Designing a minibinder against a DUF1697 domain-containing protein from Roseivirga

Target sequence: MKIWIVLLRGINVGGYHIVPMKELRQLLENNGFEKVATYIQSGNIVCSYPTNPSHKISTLIEQKFGFKPSIFALTVENLMSVIENNPYPGDGGKMVHFFFFHSSPSSVDYNTLDDVKAKNEHYQLIDNVLYLHAPDGIGRSKMVDKIPKAFAKAEMTARNLNTINKLAEMVEE

Starting binder: MSEKERELERLGRRIEERLDEGGRERFRELTRQALEADPEEREDILENMYMQLFEVLGEEGLEIVREYLEVLRR

The two are predicted to dock like this:
Amino acid sequence: MKIWIVLLRGINVGGYHIVPMKELRQLLENNGFEKVATYIQSGNIVCSYPTNPSHKISTLIEQKFGFKPSIFALTVENLMSVIENNPYPGDGGKMVHFFFFHSSPSSVDYNTLDDVKAKNEHYQLIDNVLYLHAPDGIGRSKMVDKIPKAFAKAEMTARNLNTINKLAEMVEE
Amino acid sequence: MSEKERELERLGRRIEERLDEGGRERFRELTRQALEADPEEREDILENMYMQLFEVLGEEGLEIVREYLEVLRR
């Protein structure tokens, strides 16, 4: 058994792809997962499972809820490395976001981002994570609108620093 | 009908045409919540709306969403 941090992409969005967190916990517990904990409706899971759980969780969700979500699974070591690599303020809360990719992007159109980036905004791609600092809030960042294009619409999911820190706490419970 | 209401309808239609029916329902609900909220609560709702739509829309759609959020802030 190994501890996993699992991020679901695109669940509980707009009344579609509804996955109640209580039902998700029960589904996983009934199918060989142990110590299952979830955090908020965006689909953050900490659980114990012997191997990478991505395919198993995707299959279970498809069977129970009728759609196949994209899944980003991290080991504890991966999560701690992601946190250690954060180049932005550790108390940045909602102002710092982590965009997870399945693999390190190989070709990125940084000019698309830099053309609209505000003076106080910063980003850095380290391994498979784009770190973004938007001191005025992500809802006011024109640069964030351009991220999908800059990364050739590569599949990604985002969490703010508060969520990432909470997941690190949950791993220790 | 106010200018704000006209703009919200115009931009909202453009956003909704990029969503499935479930997405439209949630988008309308978040809009109602934002319109009823005080300014501090509203900003949290708007950021939540943006991040939910980020997961399903492309660049062109997100630019419309940003404009929509600015109208909601008025």
């Amino acid at each position: 058994m190994k501890i996993w941090i699992v991020l679901l992409r695109g669940i509980n969005v707009g009344g579609y792809h509804i996955v109640p967190m209580k039902e998700l916990r029960q589904l996983l517990e009934n199918n060989g997962f142990e110590k299952v904990a979830t955090y908020i409706q965006s689909g953050n899971i900490v659980c114990s499972y012997p191997t990478n759980p991505s395919h198993k969780i995707s299959t279970l969700i498809e069977q129970k809820f009728g759609f196949k979500p994209s899944i980003f699974a991290l080991t504890v070591e991966n999560l701690m490395s992601v946190i250690e690599n954060n180049p932005y303020p550790g108390d940045g809360g909602k102002m710092v976001h982590f965009f997870f990719f399945h693999s390190s992007p190989s070709s990125v159109d940084y000019n698309t981002l830099d053309d609209v980036k505000a003076k106080n905004e910063h980003y850095q791609l380290i391994d498979n994570v784009l770190y973004l600092h938007a001191p005025d809030g992500i809802g006011r960042s024109k640069m964030v609108d351009k991220i999908p294009k800059a990364f050739a619409k590569a599949e990604m999911t985002a969490r703010n620093l508060n969520t990432i820190n909470k997941l690190a706490e949950m791993v220790e419970e | 009908m106010s200018e704000k209401e006209r703009e919200l309808e115009r931009l909202g239609r453009r956003i909704e045409e990029r969503l499935d029916e479930g997405g439209r329902e949630r988008f309308r609900e978040l809009t109602r919540q934002a319109l009823e909220a005080d300014p501090e609560e509203r900003e949290d709702i708007l950021e939540n709306m943006y991040m939910q739509l980020f997961e399903v829309l492309g660049e062109e759609g997100l630019e419309i969403v940003r404009e929509y959020l600015e109208v909601l802030r008025r």

All structures and binding outcomes here are predictions from a modeled interface, not measurements.

1. The first mutation is R to Q at binder position 66, in helix 4. R66 hydrogen-bonds to the backbone of target G139 and S141 and forms a salt bridge with D145. The variant looks, by prediction, like a better binder than the starting design and becomes the current lead. Q66 keeps those backbone bonds and now hydrogen-bonds to D145. A neutral amide may sit more comfortably than arginine beside the target's positive R140 and K142.

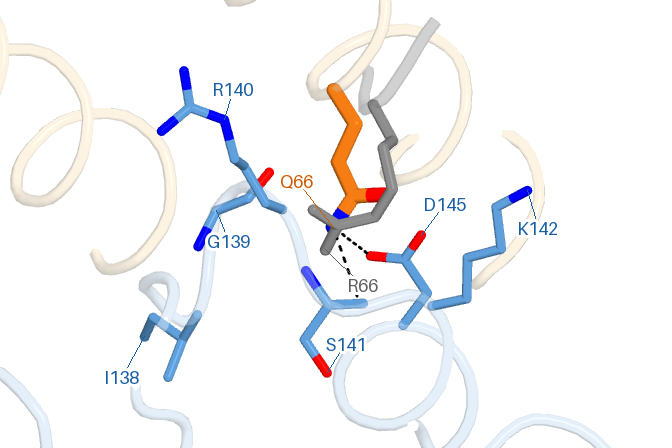
R to Q at binder position 66 near target G139, S141 and D145, with the old side chain gray, the new one orange and target residues blue. Only one of the repeated predictions is pictured each time, with dashes for its possible hydrogen bonds; the description keeps to bonds found in a majority of the models.

2. Next comes Q to L at position 66, replacing the amide that bonds to target G139, S141 and D145. Predicted affinity moves sharply downward, and the lead keeps Q66. The variant has no reliable bound arrangement. Leucine's side chain cannot form hydrogen bonds, which probably leaves this polar patch unsatisfied.

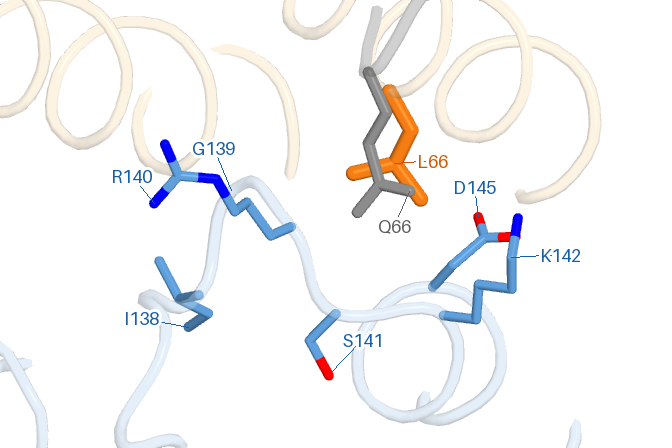
Q to L at binder position 66, beside target G139, S141 and D145.

3. In helix 3, the mutation is E to L at position 55. E55 starts out hydrogen-bonded to target R9, G10 and T157. In this binder, leucine greatly reduces predicted binding and is discarded. No convincing complex emerges, plausibly because a hydrocarbon cannot replace the carboxylate as a hydrogen-bond acceptor.

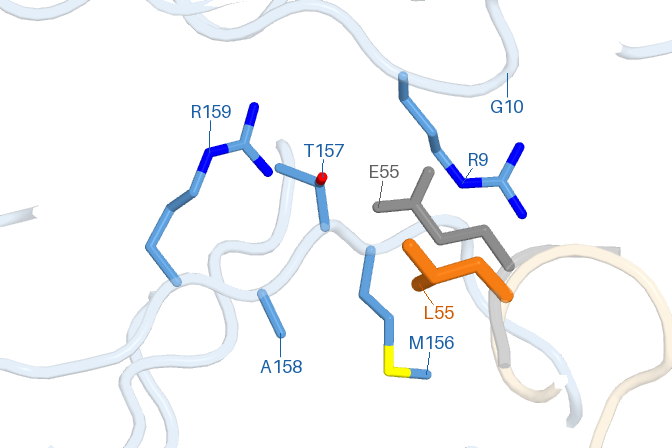
E to L at binder position 55, overlaid on the earlier design's pose, with target R9, G10 and T157.

4. This variant carries L to F at position 69, in helix 4, where leucine only grazes target G139. Its interface is predicted to bind worse, so L69 stays. F69 also just brushes G139, and elsewhere binder E43 and E63 regain salt bridges with target R140 and K146. The contacts do not explain the decline.

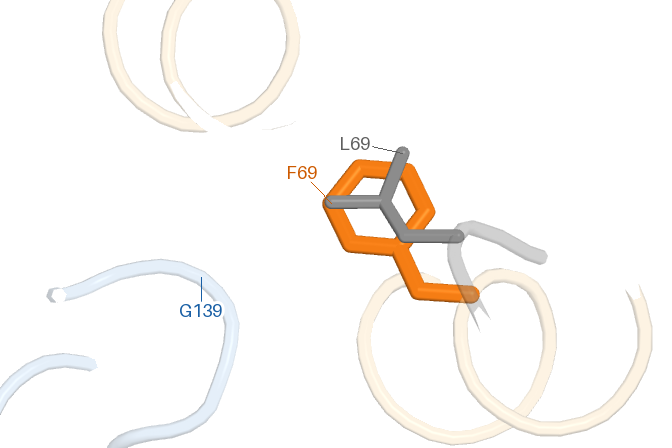
L to F at binder position 69, near target G139.

5. Now consider M to E at position 51, in helix 3. M51 rests against target H97, I138 and A158. Should this mutation be made, recognition of the target is expected to improve, and the variant takes over as the current lead. E51 still contacts I138 and adds hydrogen bonds to H97 and N160, while binder E47 engages target G137 and I138. The site seems to reward a side chain that can both pack and accept hydrogen bonds.

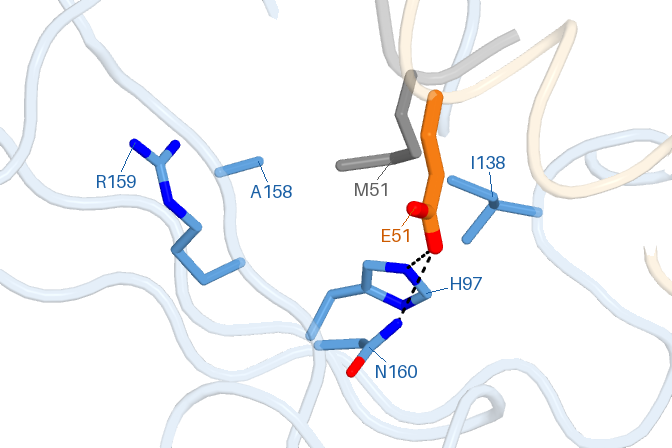
M to E at binder position 51, among target H97, I138 and N160.

6. The next mutation is L to H at position 69, again replacing the leucine that skims target G139. The variant looks like a better binder than the current lead in the model, and replaces it. H69 makes no lasting target contact, though binder D20 gains a hydrogen bond to the backbone of target G15. The benefit may be indirect, perhaps from a more polar residue at an exposed edge, but the contacts leave it unexplained.

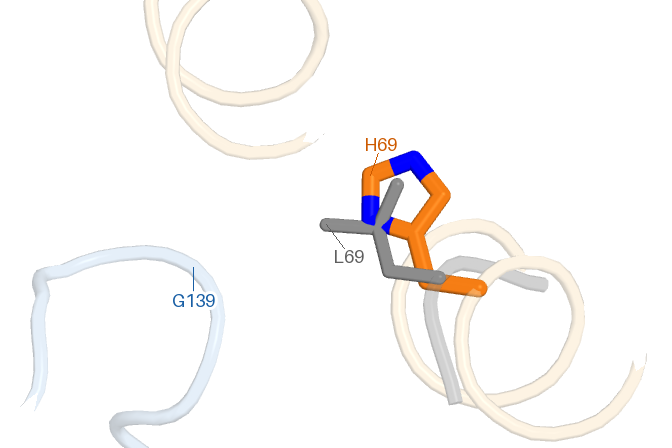
L to H at binder position 69, near target G139.

7. Here the change is Y to Q at position 50, in helix 3. Y50 lies against target I138, G139 and V144 and hydrogen-bonds to both the backbone and side chain of D145. Under this mutation, computed affinity falls steeply, so Y50 remains. The model finds no dependable placement for the variant. Glutamine can hydrogen-bond, but probably lacks the ring's reach and packing surface.

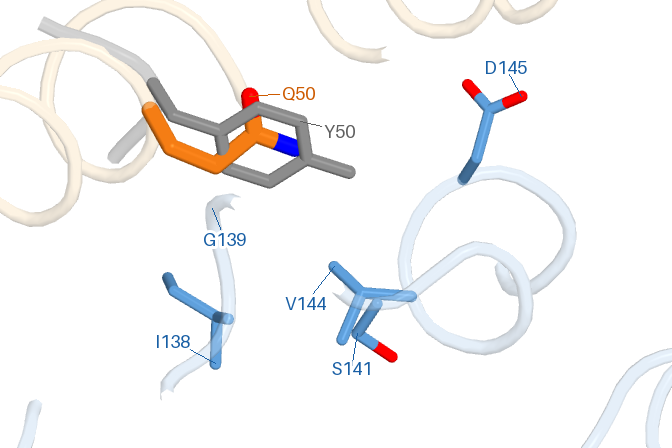
Y to Q at binder position 50, with target I138, V144 and D145.

8. Consider Q to D at position 66, where glutamine bonds to target G139, S141 and D145. The mutation reduces predicted binding and is not kept. D66 loses those bonds and puts a negative charge near target D145. Polarity alone appears insufficient, since aspartate is shorter, cannot donate hydrogen bonds and probably repels its neighbor.

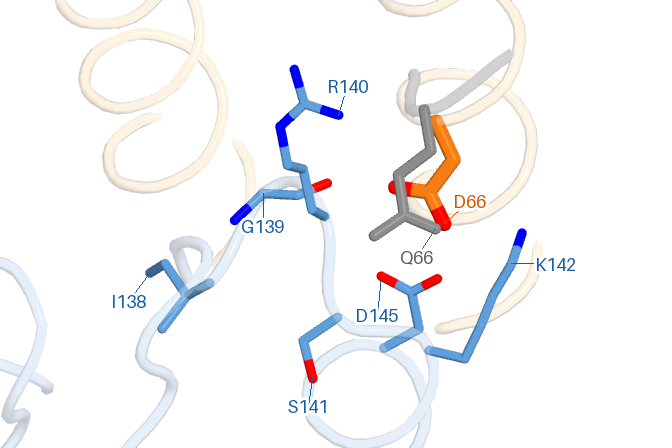
Q to D at binder position 66, beside target G139, S141 and D145.

9. This variant has Y to L at position 50, replacing the ring that covers target I138 and V144 and bonds to D145. The modeled interface binds far worse, and the lead is unchanged. No trustworthy complex is found. Since neither glutamine nor leucine substitutes, the site likely needs tyrosine's combination of a broad ring and a polar tip.

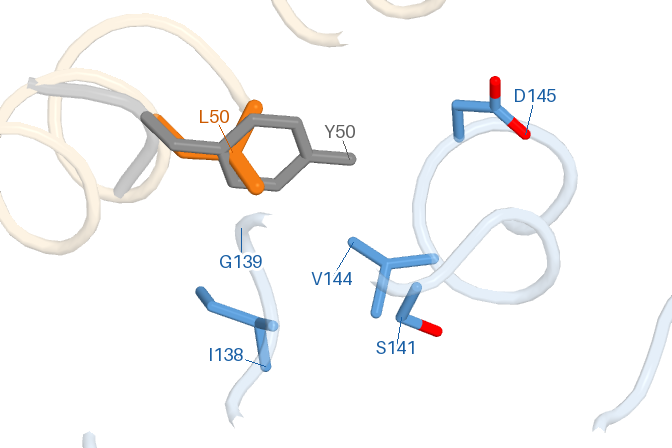
Y to L at binder position 50, with target I138, V144 and D145.

10. In helix 3, the next mutation is E to N at position 47. E47 contacts target G137 and hydrogen-bonds to the backbone of I138 and G139. With asparagine, recognition is expected to deteriorate, so E47 is retained. N47 keeps only the G139 bond, and binder E51 loses its packing against target I138. A shorter, neutral side chain probably grips this stretch of backbone less fully.

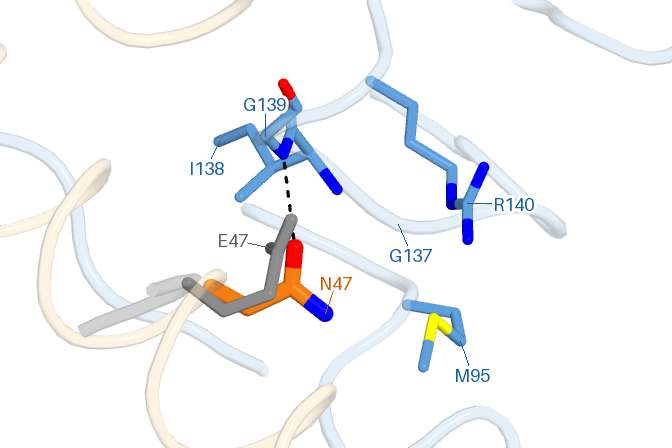
E to N at binder position 47, beside target G137, I138 and G139.

11. In helix 4, E to K at position 59 replaces a glutamate that touches target D145 and forms a salt bridge with K146. The variant looks like a much worse binder than the current lead in the prediction, and is dropped. Its bound position is uncertain. Reversing the charge likely turns attraction into repulsion near the target's K146 and K149.

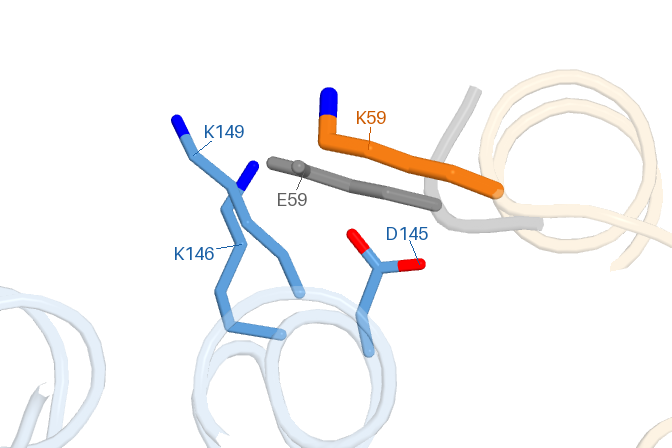
E to K at binder position 59, near target D145, K146 and K149.

12. The mutation Q to V at position 66 replaces the amide linking target G139, S141 and D145. Predicted affinity drops heavily, and Q66 stays. V66 makes only glancing contact with G139 and D145, and binder Y50 loses its bond to the D145 side chain. Taken together, the variants suggest that position 66 needs a long hydrogen-bond donor, as glutamine and arginine both are.

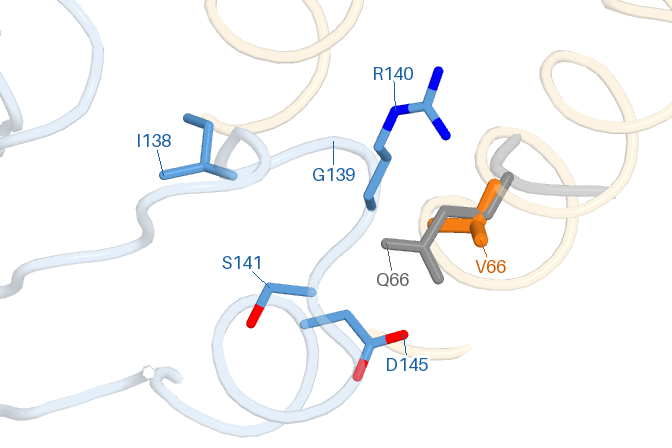
Q to V at binder position 66, beside target G139, S141 and D145.

13. Next is E to R at position 55. In the current lead, E55 hydrogen-bonds to target T157 and the backbone of G10 and A158. Arginine strongly reduces computed binding and is set aside. R55 loses these bonds, leans on target V13 and brings positive charge close to R159. As with leucine, the missing acceptor is the likely cause, here perhaps compounded by repulsion.

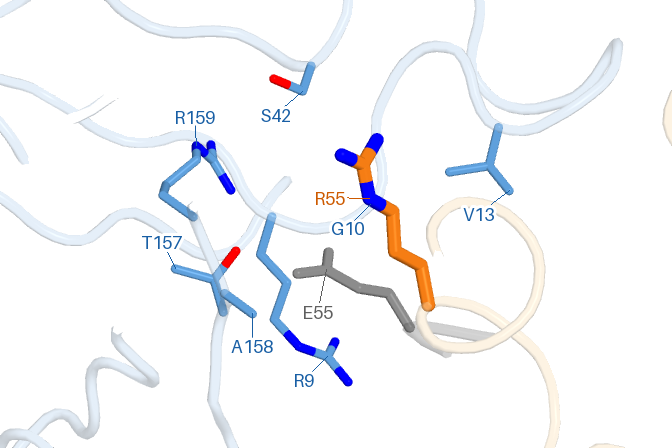
E to R at binder position 55, among target G10, V13, T157 and R159.

14. In helix 4, E to H at position 70 replaces a glutamate that forms a salt bridge with target R140. The interface is predicted to bind about the same, and the lead keeps E70. H70 has no persistent target contact. The bridge therefore seems to contribute little, perhaps because binder E43 also pairs with R140.

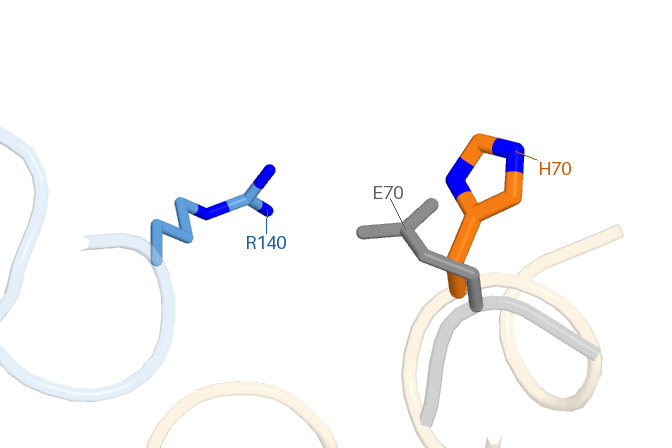
E to H at binder position 70, near target R140.

15. In a binder loop, the mutation is D to E at position 20. D20 contacts target G14, G15 and Y16 and hydrogen-bonds to the G15 backbone. Recognition is expected to continue essentially unaltered, and D20 is retained. E20 touches only Y16, but binder G23 and R26 regain contact with target G14. These alternative contacts may make up for what is lost.

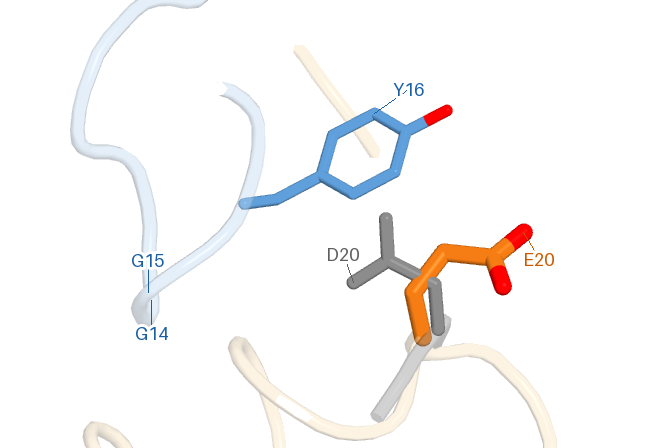
D to E at binder position 20, beside target G14, G15 and Y16.

16. This variant carries E to F at position 47, where glutamate contacts target G137 and bonds to the backbone of I138 and G139. It looks like a far worse binder than the current lead in the model, and is not adopted. No credible bound arrangement results. Phenylalanine offers that backbone no hydrogen-bond partner, which may be why it fares worse than asparagine, and its bulk could also crowd the site.

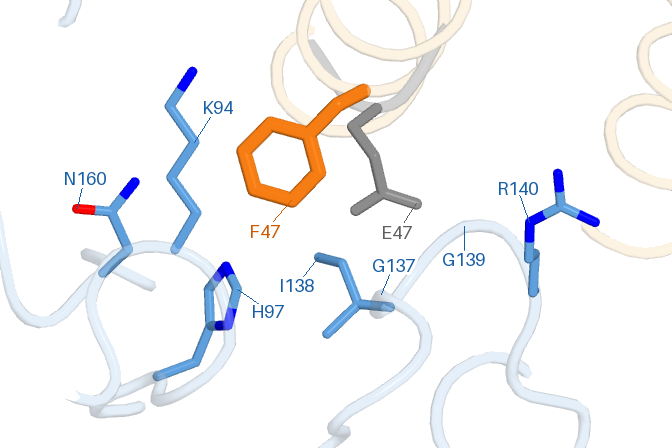
E to F at binder position 47, overlaid on the earlier design's pose, with target G137, I138 and G139.

The best design overall is variant 6, which combines R to Q at position 66, M to E at position 51 and L to H at position 69. It is predicted to bind far better than the starting design, with a confidently modeled interface.

Final binder: MSEKERELERLGRRIEERLDEGGRERFRELTRQALEADPEEREDILENMYEQLFEVLGEEGLEIVQEYHEVLRR

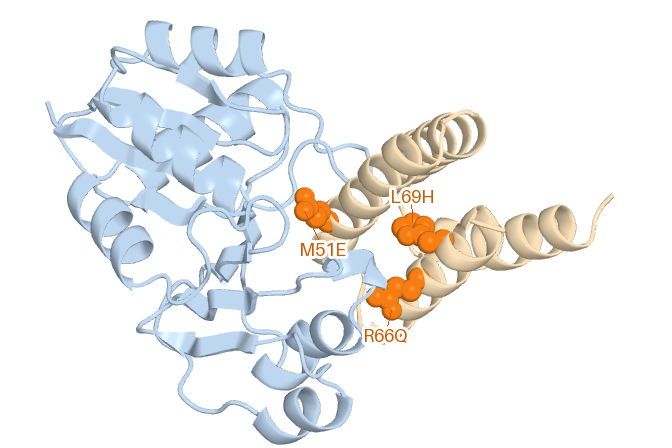
The final complex, with the target pale blue, the binder pale orange and the side chains that differ from the start as orange spheres.

The predictions favor a binder whose helices 3 and 4 meet the target's G137 to K146 stretch with well-matched polar groups. They favor tyrosine at binder position 50, to cover target I138 and V144 while bonding to D145, and glutamine at 66, to link target G139, S141 and D145. Glutamate is preferred at 47 for the target's I138 and G139 backbone, at 51 for H97, at 55 for G10, T157 and A158, and at 59 for K146. Binder F54 fills a hydrophobic patch formed by target F99, V144, I147, P148 and M156, although no variant tests it.

At the edges, binder positions 20 and 70 tolerate the substitutions tried, and 69 favors histidine for unclear reasons. The predictions argue against nonpolar side chains at 47, 55 and 66, shorter replacements at 47 and 50, positive charge at 55 and 59, and aspartate at 66 beside target D145.